# Nanobody mutations at the interface with a STAS domain-containing protein

The starting design was a nanobody (VHH) set against strands and neighbouring helices of its target, a STAS domain-containing protein from Planctomycetota.

Target sequence: MSLKDWSDNIILAELQDDPLFSDDLNSLHESVERRGGCHVVLDFAAVNYLNSSNIAKLLKLRKMMTSTALGKLRLCGIKTGVWGVFLVTGLDKIFDFCDDVPSGLASVQLS

Starting nanobody: QVQLVESGGGLVQPGRSLRLSCAASGYEVRFGASAWYRQAPGKQRELVASIAFRDRTEYADSVKGRFTISRDNGKNTVYLQMNSLKPEDTAVYYCNVHLDEYWGQGTQVTVSS

All structures and effects on binding came from computational prediction, not from laboratory measurement. Residues were numbered sequentially along each chain, without an antibody scheme.

In the binder's CDR1, Y27 hydrogen-bonded to target D96, and A33 rested against target K93. Binder F31 lay against target R74, D96, C98 and S107, pairing its backbone with that of F97. In CDR2, F53 met target W83, F97 and C98, R56 touched target L87, and R54 and E58 formed salt bridges with target D99 and K93, respectively. In CDR3, H98 hydrogen-bonded to target D96, D100 and E101 paired with target R62, and E101 also hydrogen-bonded to target T66.

## CDR2 and its neighbours

In step 1, with E28S+A52L+R54G, the binder was predicted to hold the target far less firmly than the starting design, which remained the current lead. Glycine could not keep R54's salt bridge to target D99, and leucine added bulk beside target D92. Either may have mattered, but the variant could not be placed reliably.

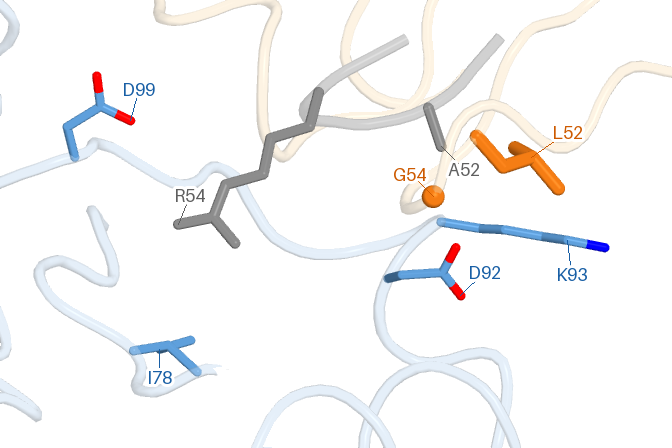
Binder A52L+R54G near target D92, K93 and D99, with old side chains gray, new ones orange and target residues blue. Throughout, dashed lines are the polar contacts of just the one model drawn; the text counts only contacts that most of the models share.

With F53L+E58R+H98D introduced in step 2, computed affinity fell sharply, and no dependable pose emerged. Charge repulsion was a plausible cause: arginine replaced the partner of target K93, and aspartate replaced a partner of target D96. The ring against target W83 was also lost.

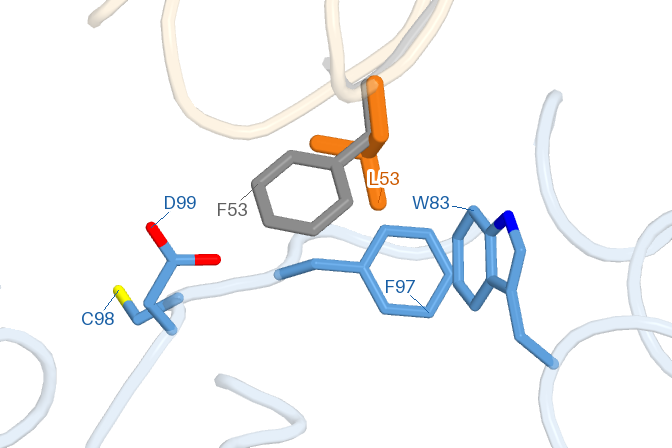
F53L, overlaid on the earlier pose, beside target W83, F97 and C98.

In step 3, A33R+S50N+E58I seemed to diminish predicted affinity greatly, leaving the binding mode uncertain. All three binder positions had faced target K93. Adding a positive charge while removing a negative one probably suited that lysine poorly.

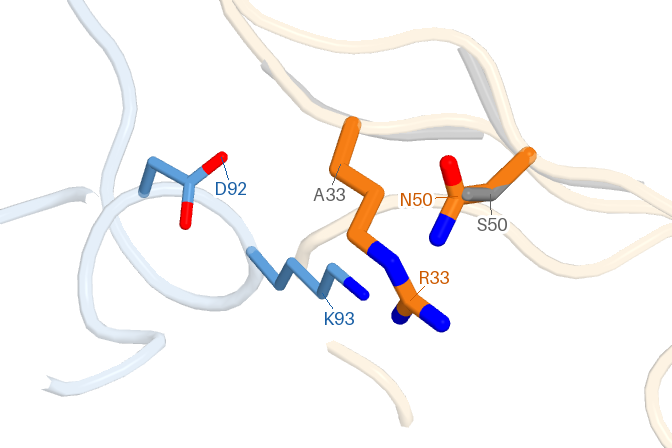
A33R+S50N, overlaid on the earlier pose, near target D92 and K93.

## The target strand at D96–C98 and its surroundings

With F31E+A33Q+F53V applied in step 4, binding was expected to be much reduced, and the complex was poorly defined. Two rings that had covered the target strand were removed, and the new glutamate may have been repelled by target D96.

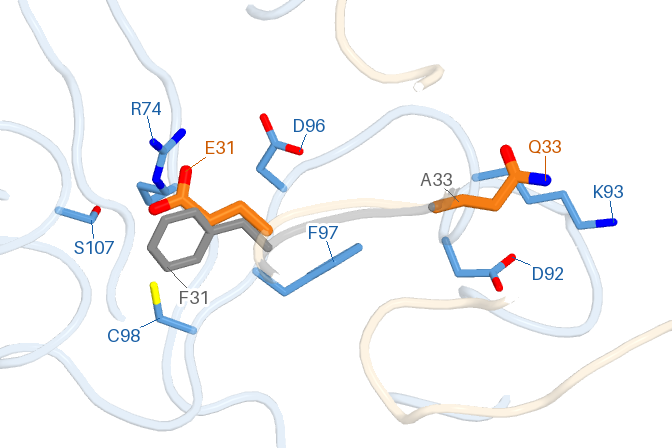
F31E+A33Q, overlaid on the earlier pose, near target R74, K93 and D96.

Step 5 set F31Y+L99E against the current lead, and the predicted advantage went to the variant, which was carried forward. Binder Y31 kept the contacts of phenylalanine, while E99, like leucine, only grazed target K93 and I94. The contacts did not explain the gain.

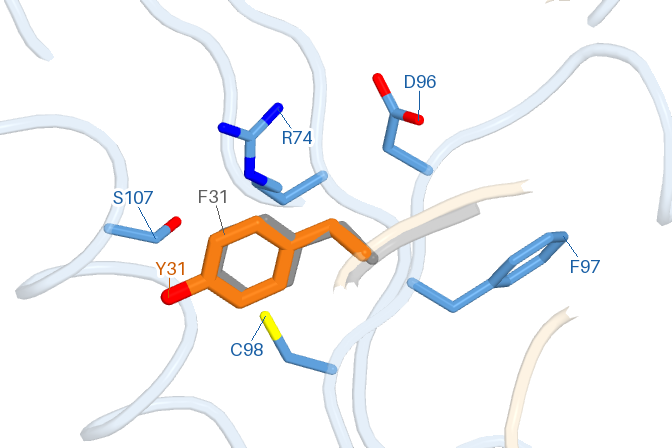
F31Y among target R74, D96, F97, C98 and S107.

In step 6, with S50R+R54F, the modelled binder held the target much less firmly and had no reliable placement. Arginine at a position bordering target K93 may have caused repulsion, and phenylalanine could not replace the salt bridge to target D99.

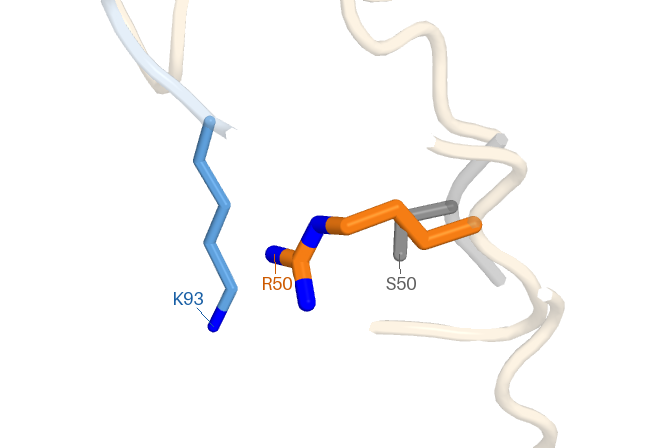
S50R beside target K93.

With Y27W+Y31L+E101D introduced in step 7, predicted affinity dropped steeply, and the pose was unresolved. Possible causes included losing Y27's hydrogen bond to target D96, removing Y31's broad ring, and shortening the acid that reached target R62.

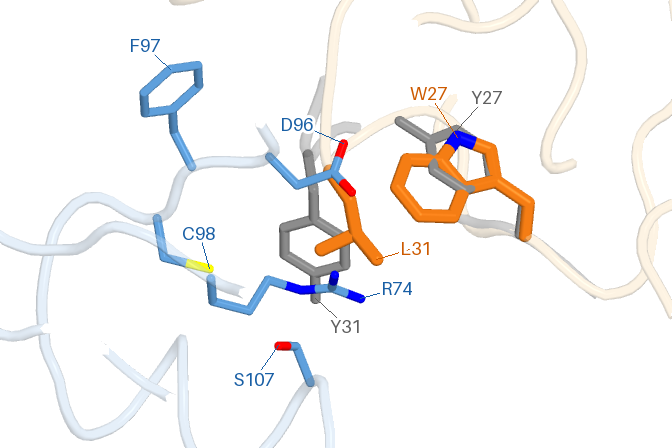
Y27W+Y31L, overlaid on the earlier pose, near target R74, D96 and C98.

In step 8, Y31R alone appeared to weaken computed affinity severely. Arginine kept the backbone hydrogen bond to target F97 and still lay against D96 and C98. However, it lost tyrosine's packing with target R74 and S107 and brought a positive charge close to R74, suggesting that this site preferred a neutral ring.

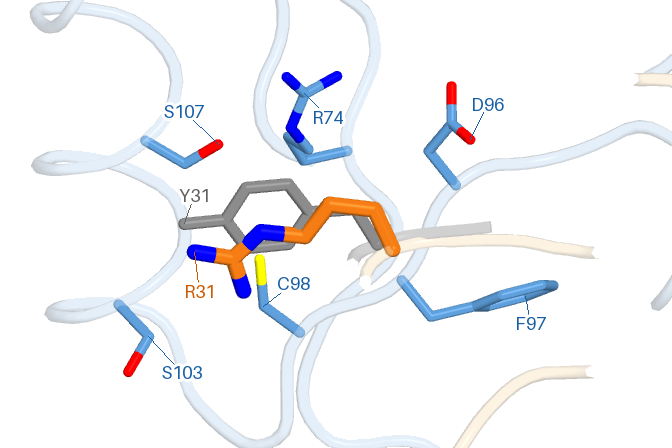
Y31R among target R74, D96, F97, C98 and S107.

## CDR3 and the adjoining loops

With E28D+G32H+E101K applied in step 9, binding was predicted to be greatly reduced, with no trustworthy pose. Binder G32 had skimmed target F95 and D96, where histidine may not have fitted. Lysine also reversed the charge that had paired with target R62.

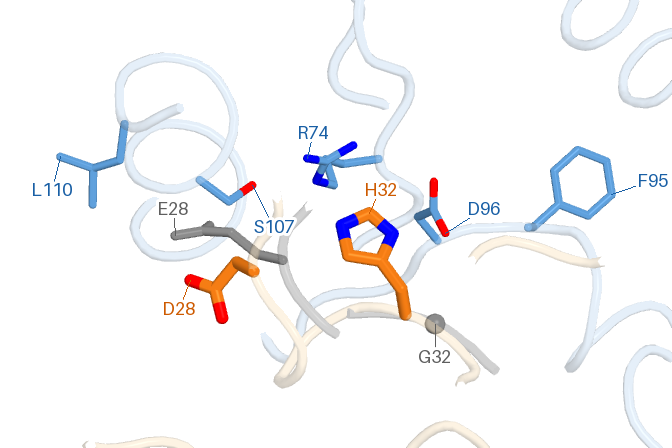
E28D+G32H near target F95, D96, S107 and L110.

Step 10 compared E28D+A33Y+E101R with the current lead, and predicted binding favored the variant, which replaced it. Binder D28 made no persistent contact, and Y33 lay against target K93, offering more surface than alanine. R101 gave up the salt bridge to target R62 and settled against T66, despite the like charge nearby.

Elsewhere, target K93 exchanged its salt bridge with binder E58 for one with E99, and binder H98 gained a hydrogen bond to the backbone of target I94. This rearrangement may have outweighed the repulsion. Because step 9 had also included E28D and a positive residue at 101, G32H became the likelier cause of that loss.

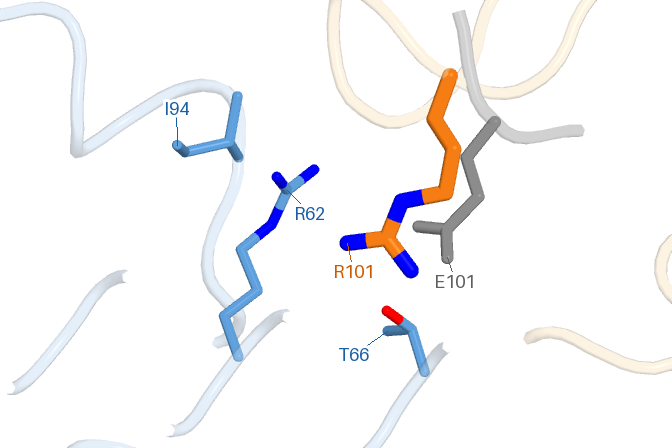
E101R beside target R62, T66 and I94.

In step 11, with F53K+E99Y, the binder was expected to grip the target far less firmly, and its position was uncertain. Lysine put a charge where F53 had met the largely nonpolar target W83, F97 and C98. Tyrosine removed E99's salt bridge to target K93, so both could have contributed.

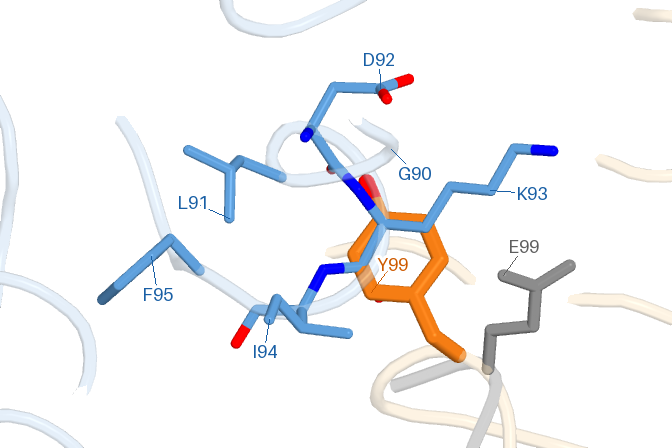
E99Y, overlaid on the earlier pose, near target D92, K93 and I94.

With Y31E+F53W+R101H introduced in step 12, modelled affinity fell markedly, and no clear pose was found. As in step 4, an acid replaced the ring beside target D96. Tryptophan may have been too large next to target W83, while histidine replaced the arginine against target T66; these effects could not be separated.

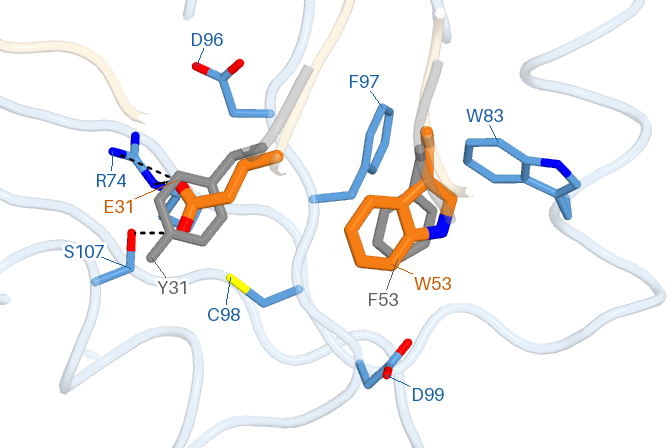
Y31E+F53W near target R74, W83, D96 and F97.

In step 13, G32P+F53S+D100S seemed to cut predicted affinity heavily, leaving no credible pose. The serines removed the ring against target W83 and the binder's remaining salt bridge to target R62. Proline may also have distorted CDR1 beside its backbone pairing with target F97.

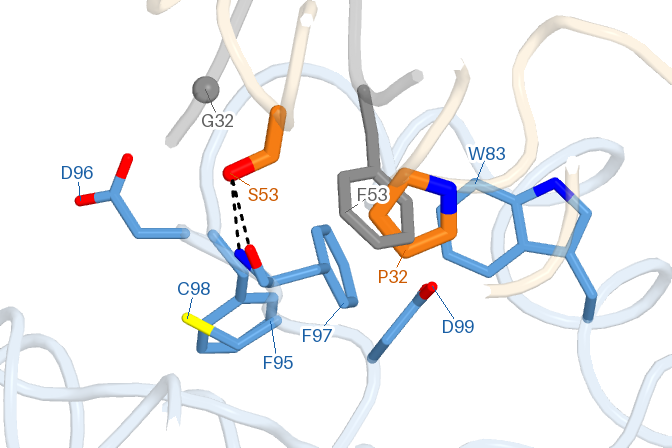
G32P+F53S near target W83, F95, D96 and F97.

## CDR1 and the contact at target T66

With Y31F+Y33F+R101F applied in step 14, computed binding was strongly reduced. Binder F31 and F33 kept the tyrosines' contacts, and F101 lay against target T66 without placing a charge near R62. The contacts therefore offered no explanation, although all three mutations removed polar groups.

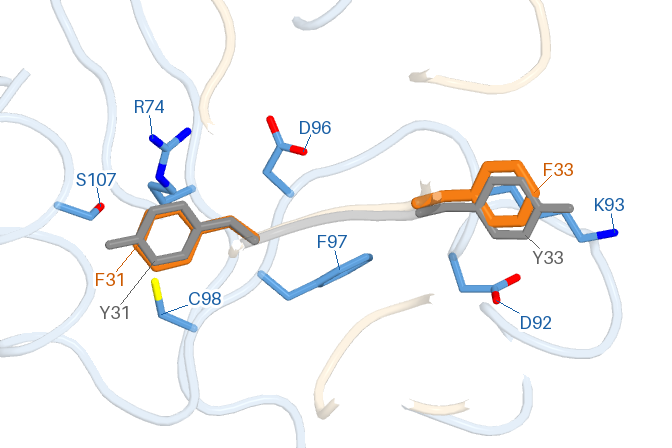
Y31F+Y33F near target R74, K93, D96 and S107.

Step 15 matched G32H+R101Y against the current lead, which kept a large advantage in predicted binding. The variant could not be positioned with confidence. Histidine may again have crowded target F95 and D96, although the exchange of arginine for tyrosine beside target T66 could also have contributed.

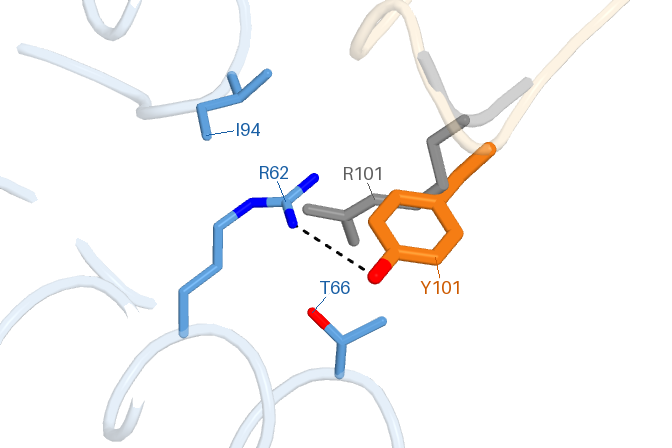
R101Y beside target R62, T66 and I94.

In step 16, with Y27K, the binder was predicted to hold the target more firmly, and the mutation was kept. A salt bridge to target D96 replaced tyrosine's hydrogen bond and packing there, while binder H98 gained contact with target F95. Charge complementarity was the likely benefit of this single change.

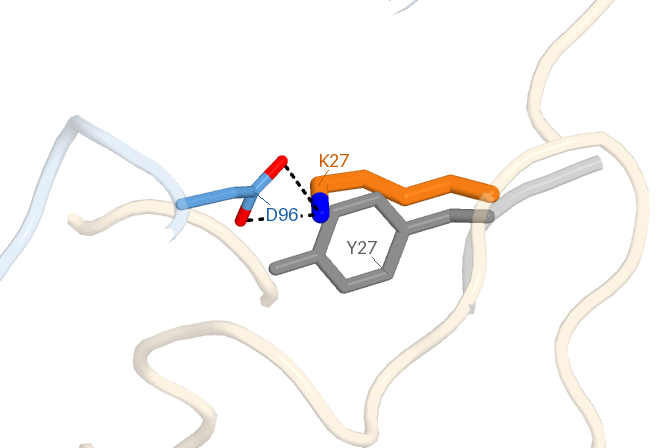
Y27K beside target D96.

## The whole interface

The best design carried Y27K+E28D+F31Y+A33Y+L99E+E101R and was predicted to bind far better than the starting design. In its confidently modelled interface, binder D28 also formed a salt bridge with target R74.

Final nanobody: QVQLVESGGGLVQPGRSLRLSCAASGKDVRYGYSAWYRQAPGKQRELVASIAFRDRTEYADSVKGRFTISRDNGKNTVYLQMNSLKPEDTAVYYCNVHEDRYWGQGTQVTVSS

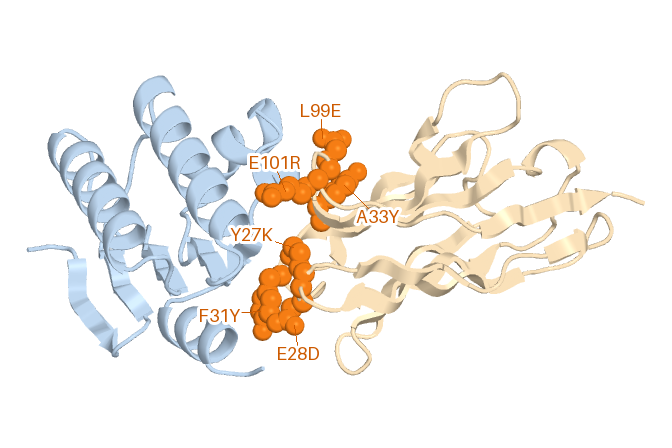
The final complex, with the target pale blue, the binder pale orange and side chains differing from the start as orange spheres.

The predictions favored a binder with an aromatic centre: Y31 along the target strand, backbone-paired with F97, and F53 against target W83. Every variant that replaced F53 fared poorly, though each carried other mutations too. Around this centre, binder K27, D28, R54, E99 and D100 complemented the charges of target D96, R74, D99, K93 and R62, respectively. Binder Y33 against target K93, H98 hydrogen-bonded to target I94 and D96, and R101 against target T66 completed the interface. Among the retained mutations, only Y27K was tested alone.

The predictions disfavored arginine at binder position 31. On the weaker evidence of combined mutations, they also argued against glutamate or leucine there, histidine or proline in place of G32, arginines facing target K93, and the loss of R54's charge.